Designing a minibinder against YuxK

The target is YuxK, a putative DCC family thiol-disulfide oxidoreductase from Roseibium.

Target sequence: MITVFYDGKCGLCSREINYFKNRQPLKSIAWCDIARDPSVLSQRNILQSEALMFMRVEDETGKVHSRVDAFIVMWGQFRGWRMLARFLSLPGVHALANTAYGYFARRRFEGYGHCKVAAENDGVTVPDLLRKNK

Starting binder: MSIEELIEALAKEMATSDEMIEKFYAFMADPDVDPEEFDEALEAMENASIRLEELLEELEEKEN

Modelled complex:
């Protein structure tokens, strides 16, 4: 089973997730809205603010992937997306995508009140999250 | 298509796919994006994945 930890309070983030919920995955997927229920994250030693900053996906071995690697794992479960996941795995492509993702993920995080509240509750700042989640 | 034409088509599709992924991440950071435009971006990414697969399959056939 693959576990996807997503931000259900981010409108477009959740729209992507709903797009994939309407498709047949290669392996079963547990969809966890950690913006509304972060309790599953404490078992993995992940703060809510950390999972809101960068996308997290747990694979079937229990390894938690973040950033572009999380998207590679999730997209690779869908037949119509698996080649794009393989493309994203190419070293140059991967590096560029991670740079772009990091920039936009930070801007998304700073644009939502629930993300700021999560950072406050966790006792961290945005610079702390960027350093810890590298 | 010739092998050379397939390689060029693959390179173009890869460049387009890079742009689509960057646009996708940018859209997720922008709360003002029209939901229909976001849906179109998702469908375009799925179509790009399918085209990448088709181009690679045709290239493999020409090598055999």
């Amino acid at each position: 089973m693959i576990t996807v930890f997503y931000d259900g309070k981010c409108g477009l983030c959740s729209r992507e997730i709903n797009y994939f919920k309407n498709r047949q995955p290669l392996k079963s997927i547990a969809w966890c809205d950690i913006a509304r229920d972060p309790s599953v994250l404490s078992q993995r030693n992940i703060l809510q603010s950390e999972a809101l900053m960068f996308m997290r996906v747990e694979d079937e071995t229990g390894k938690v992937h973040s950033r572009v690697d999380a998207f590679i794992v999730m997209w690779g479960q869908f037949r119509g997306w698996r080649m794009l996941a393989r493309f994203l795995s190419l070293p140059g492509v991967h590096a560029l995508a991670n740079t772009a993702y990091g920039y936009f993920a930070r801007r998304r995080f700073e644009g939502y009140g629930h993300c700021k509240v999560a950072a406050e509750n966790d006792g961290v700042t945005v610079p702390d999250l960027l350093r810890k989640n590298k | 298509m010739s092998i050379e034409e397939l390689i060029e088509a693959l390179a173009k599709e890869m460049a387009t796919s890079d742009e689509m992924i960057e646009k996708f991440y940018a859209f997720m950071a922008d709360p003002d994006v029209d939901p229909e435009e976001f849906d179109e971006a998702l469908e375009a990414m799925e179509n790009a994945s399918i085209r990448l697969e088709e181009l690679l399959e045709e290239l493999e056939e020409k090598e055999n």

Every structure and binding outcome here is a computed prediction, not a measurement.

Would Y25F/M28L hurt how this binder sticks to the target? In its first helix, Tyr25 lies against the target's Val68, Phe71, Tyr101 and Phe104, and Met28 touches target Cys13. No, the pair is actually predicted to help. Phe25 keeps those neighbors and adds target Ala97, while Leu28 reaches target Leu12 as well as Cys13. This largely nonpolar surface may prefer a ring without a hydroxyl and a branched hydrocarbon beside it. Both mutations are carried forward.

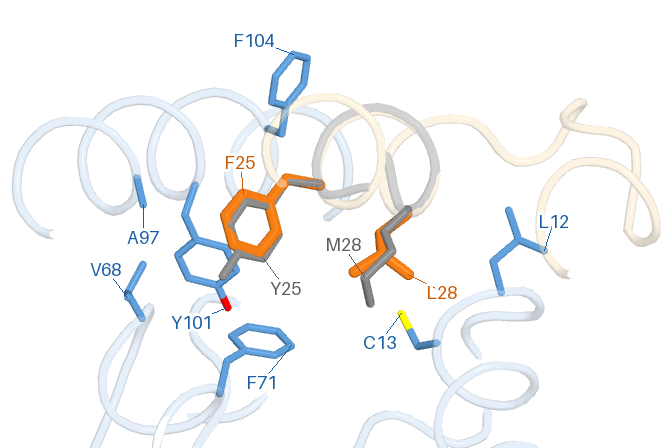
Y25F/M28L, with old side chains gray, new ones orange, and target residues, including Leu12, Cys13, Phe71 and Ala97, blue. The close-ups each come from a single predicted structure, whose polar contacts are dashed; the discussion ignores those that don't recur across predictions.

Compare P35I/S49Y with the best design so far: which should bind more tightly? In the binder's second helix, Pro35 touches target Arg15, and Ser49 hydrogen-bonds to the target backbone at Gly80, Trp81, Met83 and Leu84. The best design so far is predicted to win by a wide margin. The variant cannot be placed reliably, perhaps because tyrosine is too large for a site so close to the target backbone.

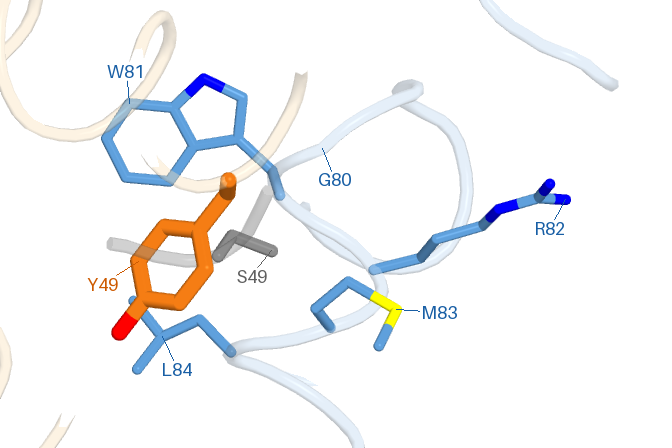
S49Y beside the target stretch from Gly80 to Leu84.

What does F38N/E53Q do to the strength of the complex? Binder Phe38 rests on target Leu12, Arg15 and Glu16, while binder Glu53 forms a salt bridge with target Arg82 and touches Met83. The prediction is a much weaker complex, with no dependable pose. Replacing a broad ring with a small amide may remove important packing, though neither mutation is tested alone.

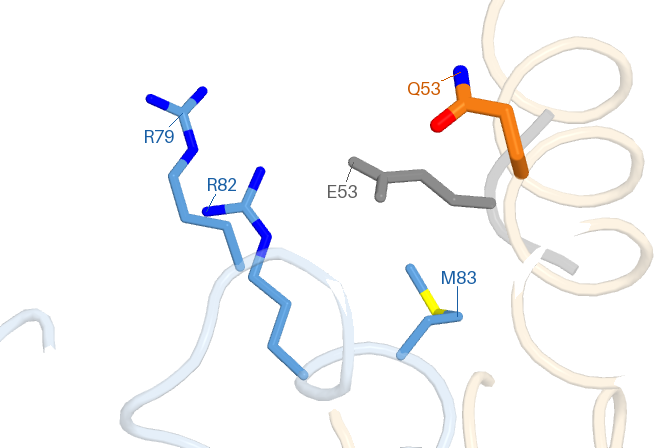
E53Q overlaid on the earlier pose, near target Arg79, Arg82 and Met83.

Would E46M/L56E hurt binding? Binder Glu46 hydrogen-bonds to target Tyr19, pairs with Arg23 and touches Gly80 and Trp81; binder Leu56 meets target Met83. No real effect is predicted, and the pair is not kept. Met46 loses the polar links but still touches Gly80 and Trp81, and Glu56 stays against Met83. Those links may be dispensable as long as the packing survives.

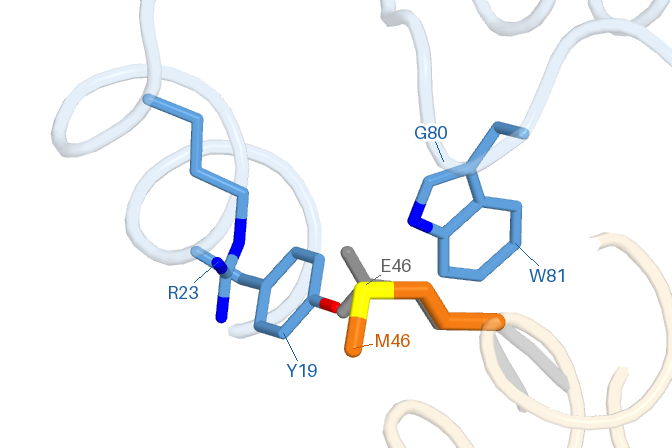
E46M among target Tyr19, Arg23, Gly80 and Trp81.

Which should hold the target more tightly, F38E/E53Q or the best design so far? This again replaces the binder ring lying on target Leu12, Arg15 and Glu16, and the glutamate beside target Arg82 and Met83. The prediction strongly favors the best design so far, leaving the variant's placement uncertain. A negative charge near Glu16 is plausibly a poor substitute for the ring, although the shared E53Q could contribute to both losses.

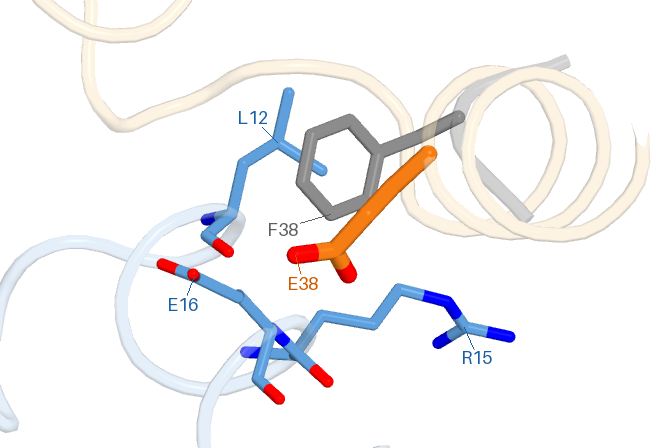
F38E superimposed on the earlier pose, with target Leu12, Arg15 and Glu16.

How does A29W/L42F affect the strength of the complex? Binder Ala29 sits against target Phe104 and Arg108, and binder Leu42 against target Glu16 and Tyr19. It is predicted to weaken it greatly, and no reliable arrangement emerges. Both mutations add bulk where the proteins already meet, so crowding is a reasonable guess.

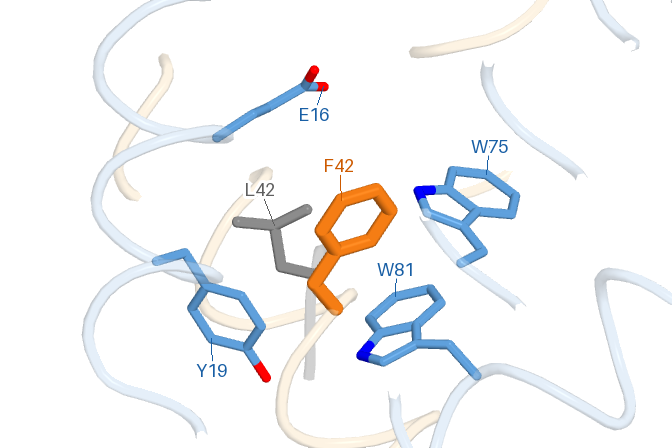
L42F with target Glu16, Tyr19, Trp75 and Trp81.

Would A29P/L42F loosen the binder's hold? It changes the same alanine beside target Phe104 and Arg108, and the same leucine beside target Glu16 and Tyr19. Yes, it is predicted to hurt badly, again without a trustworthy pose. Proline may disturb the end of the first helix, but L42F appears in both variants and could account for both results.

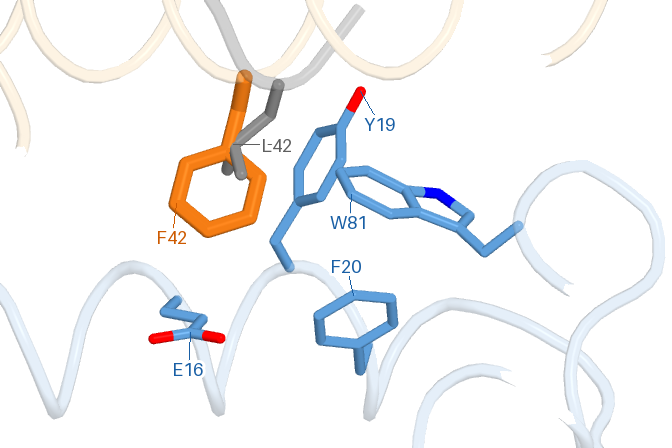
L42F near target Glu16, Tyr19, Phe20 and Trp81.

Set F24S/M45W against the best design so far: which should bind better? Binder Phe24 contacts target Glu16, Phe71 and Trp75, and binder Met45 nestles among target Trp75, Trp81 and Leu84. The best design so far is far ahead in predicted binding. The variant finds no convincing fit. Serine may leave a hollow beside the target's rings, while tryptophan may overfill the space that flexible methionine occupies.

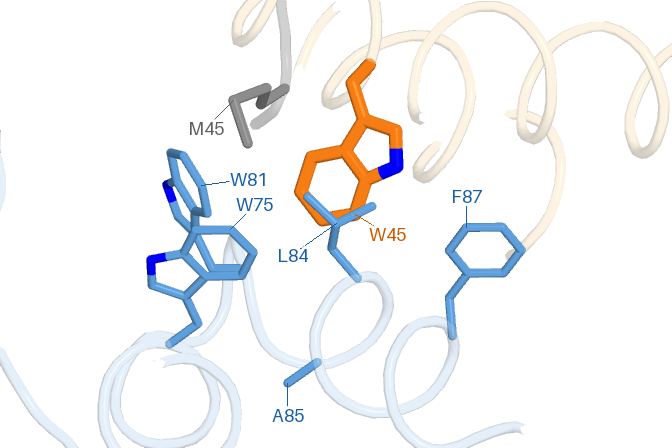
M45W laid over the earlier pose, beside target Trp75, Trp81 and Leu84.

What does F24H/E53A do to the complex? It replaces the binder ring next to target Glu16, Phe71 and Trp75, and the glutamate that pairs with target Arg82 and touches Met83. It is predicted to strengthen it. His24 keeps the ring's contacts and adds a hydrogen bond to Glu16, while Ala53 gives up the salt bridge but still meets Met83. Elsewhere, binder Glu22 gains target Leu96, and binder Phe25 loses target Ala97. Histidine probably suits a site that is part aromatic and part acidic, though the gain cannot be assigned to it alone. Both mutations join the best design so far.

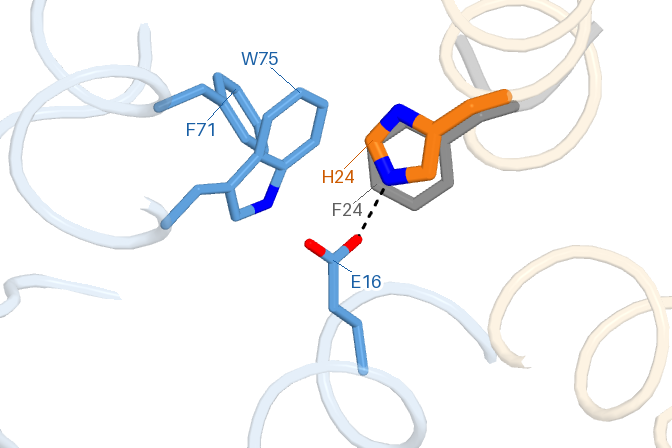
F24H among target Glu16, Phe71 and Trp75.

Would A29G/E36R hurt how the binder sticks? Its Ala29 touches target Phe104 and Arg108, while its Glu36 has no lasting target contact. No, predicted binding is about the same, and neither mutation is kept. Gly29 only grazes target Phe104, Arg107 and Arg108, and Arg36 finds no steady partner. Binder Phe25 loses Phe104, but binder Glu22 gains a hydrogen bond to the backbone of target Ala97, which may offset the lighter packing.

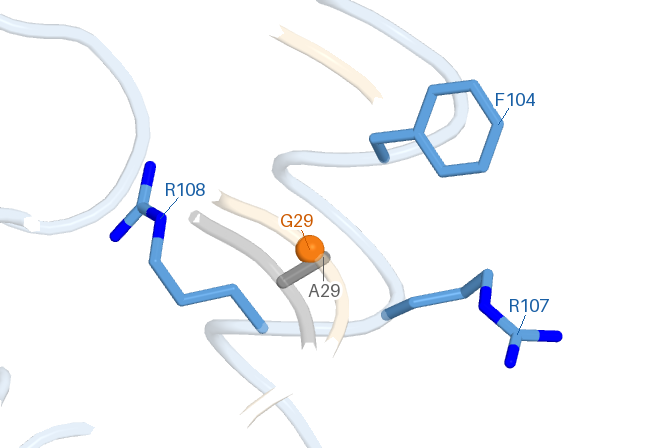
A29G facing target Phe104, Arg107 and Arg108.

Between S17A/P35G and the best design so far, which should bind more tightly? Binder Ser17 touches target Phe87, and binder Pro35 meets target Arg15 through both packing and a backbone hydrogen bond. Neither; their predictions look equivalent, so the design stays unchanged. Ala17 still touches Phe87, and Gly35 keeps the hydrogen bond without the packing. Binder Glu43 also loses its salt bridge to target Arg23. Neither the serine hydroxyl nor the proline ring seems essential.

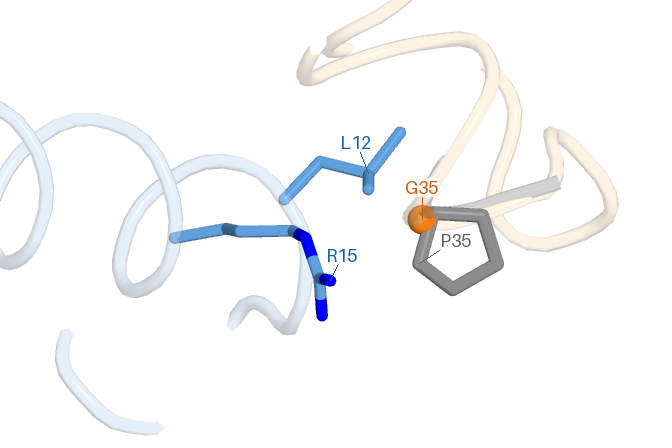
P35G next to target Leu12 and Arg15.

What happens to the strength of the complex with A26E/S49R? Binder Ala26 lies against target Phe104, and binder Ser49 bonds to the target backbone around Trp81. Predicted binding falls sharply. Glu26 still reaches Phe104, but Arg49 loses the hydrogen bonds and touches only target Gly80. Binder Glu22, Leu52 and Ala53 also part from target Leu96, Phe87 and Met83, respectively. As with tyrosine, a large residue at position 49 may push the surfaces apart.

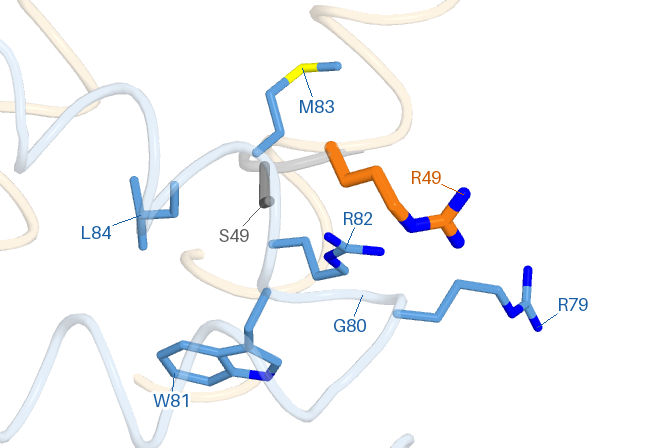
S49R alongside the target stretch from Arg79 to Leu84.

Would S17F/A26E hurt binding? The binder's small Ser17 and Ala26 rest on target Phe87 and Phe104, respectively. Yes, it is predicted to hurt. Phe17 adds target Met83 and Leu84, Glu26 keeps Phe104, and contacts appear elsewhere with target Tyr19 and Gly80. However, binder Ser49 loses its bond to the target's Trp81 backbone, and binder Glu22 and Glu43 lose target Leu96 and Arg23. The larger side chains may gain contacts at the cost of the surrounding fit.

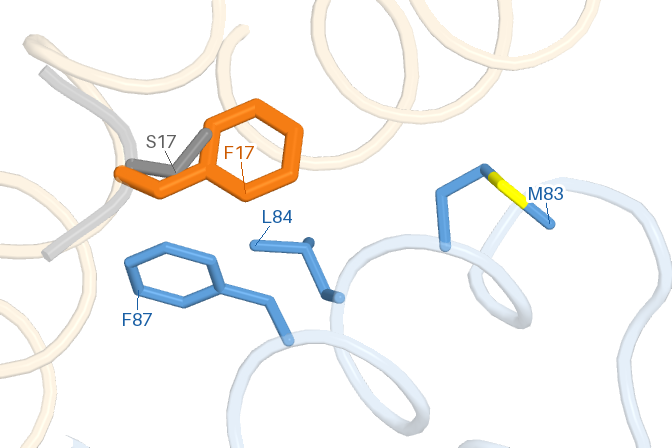
S17F with target Met83, Leu84 and Phe87.

Compare A26Q/E46S with the best design so far: which should grip more firmly? Binder Ala26 touches target Phe104, while binder Glu46 engages target Tyr19, Arg23, Gly80 and Trp81. The best design so far does, by a large predicted margin. The variant binds in a different modelled pose, where Gln26 has no stable partner and Ser46 hydrogen-bonds to target Glu16. Since methionine is tolerated at position 46, serine may simply be too short, though enlarging Ala26 may also matter.

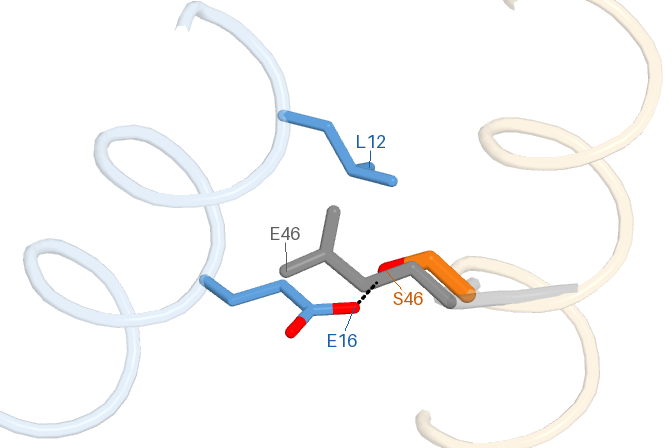
E46S near target Leu12 and Glu16, with the old binder laid onto the new pose.

What does H24Y/E43V do to the strength of the complex? Binder His24 bonds to target Glu16 and lies against Phe71 and Trp75; binder Glu43 pairs with target Arg23. It is expected to weaken it. Tyr24 keeps histidine's contacts, hydrogen bond included, while Val43 loses the salt bridge and merely brushes target Tyr19. Packing elsewhere is gained at target Trp75 and Ala97 and lost at Leu96 and Glu16. These contacts do not clearly explain the result, since S17A/P35G loses the same bridge without apparent cost.

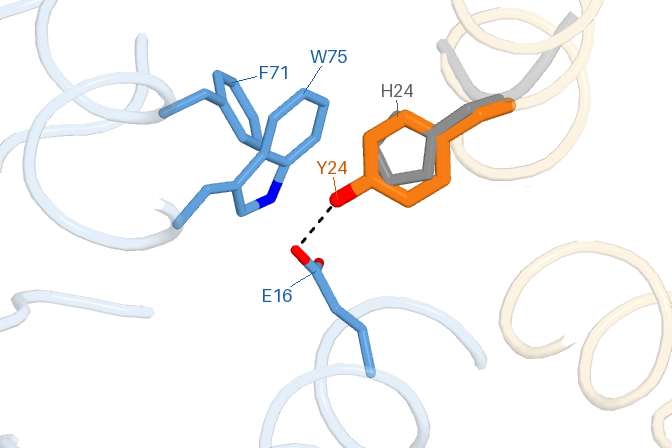
H24Y beside target Glu16, Phe71 and Trp75.

Would H24Q/F25K hurt the binder's hold? Its His24 meets target Glu16, Phe71 and Trp75, and its Phe25 sits among target Val68, Phe71, Tyr101 and Phe104. Yes, the predicted damage is severe, and the pose becomes uncertain. Losing both rings probably strips away central packing, and lysine's charge would be costly to bury among nonpolar neighbors.

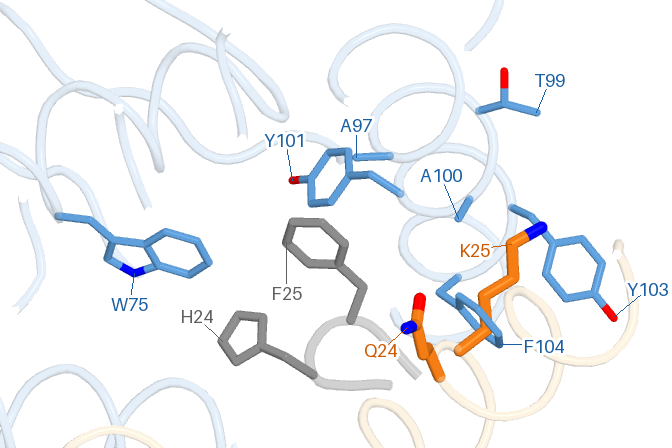
H24Q/F25K overlaid on the earlier pose, near target Trp75, Ala97, Tyr101 and Phe104.

Which should bind more tightly, A26G/A53I or the best design so far? Binder Ala26 touches target Phe104, and binder Ala53 touches target Met83. The prediction heavily favors the best design so far, with no reliable placement for the variant. Glycine may destabilize the first helix, and branched isoleucine may fit poorly in the second.

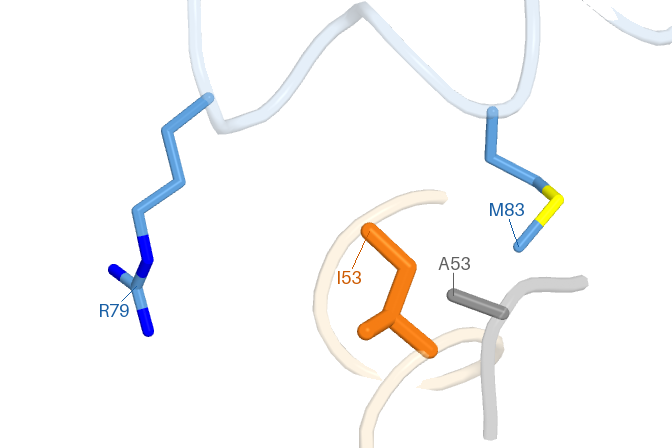
A53I near target Arg79 and Met83.

What does I21L/H24K do to the complex? Binder Ile21 lies against target Leu84, Phe87 and Leu88, while binder His24 links target Glu16 with Phe71 and Trp75. It is predicted to weaken it greatly. Leu21 trades Leu88 for Trp75, and Lys24 forms a salt bridge with Glu16 but loses the ring's packing. Binder Phe25 and Ala29 also lose target Phe104 and Arg108, respectively. A charge pair seems a poor replacement for aromatic contact, although leucine's different shape may contribute.

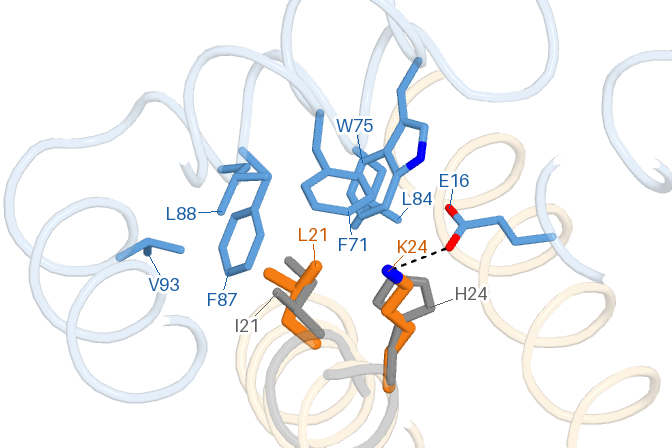
I21L/H24K with target Glu16, Phe71, Trp75, Leu84, Phe87 and Leu88.

The best design overall carries F24H/Y25F/M28L/E53A. It is predicted to bind better than the starting design, with a confidently modelled interface.

Final binder: MSIEELIEALAKEMATSDEMIEKHFAFLADPDVDPEEFDEALEAMENASIRLAELLEELEEKEN

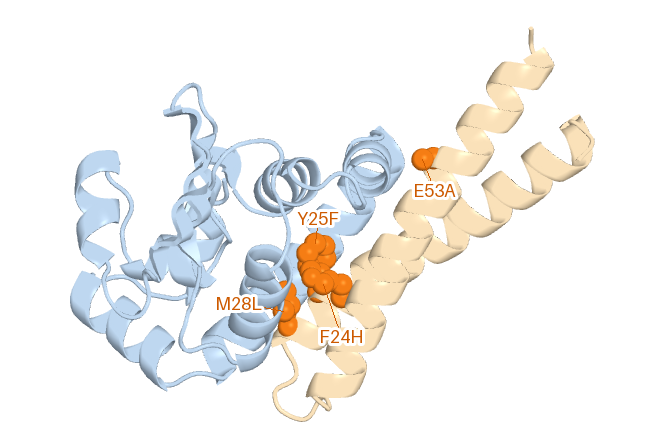
The whole final complex, with the target pale blue, the binder pale orange and the side chains that differ from the start as orange spheres.

The predictions favor a binder whose first helix covers the target's nonpolar surface, with Ile21 against target Leu84, Phe87 and Leu88, Phe25 among target Val68, Phe71, Tyr101 and Phe104, and Leu28 beside target Leu12 and Cys13. At binder position 24 they favor histidine, a compact ring that can both meet the target's aromatic residues and bond to its Glu16.

On the binder's second helix, they favor retaining aromatic Phe38, nonpolar Leu42 and Met45, a long side chain at 46, and small Ser49 bonded to the target backbone. Alanine serves at 53, and the salt bridges to target Arg23 and Arg82 each appear dispensable. Because the mutations come in pairs, individual preferences remain inferences, but the predictions argue against bulk at binder positions 42, 45 and 49, against replacing Ala26, and against trading the rings at 24, 25 and 38 for charged or small polar side chains.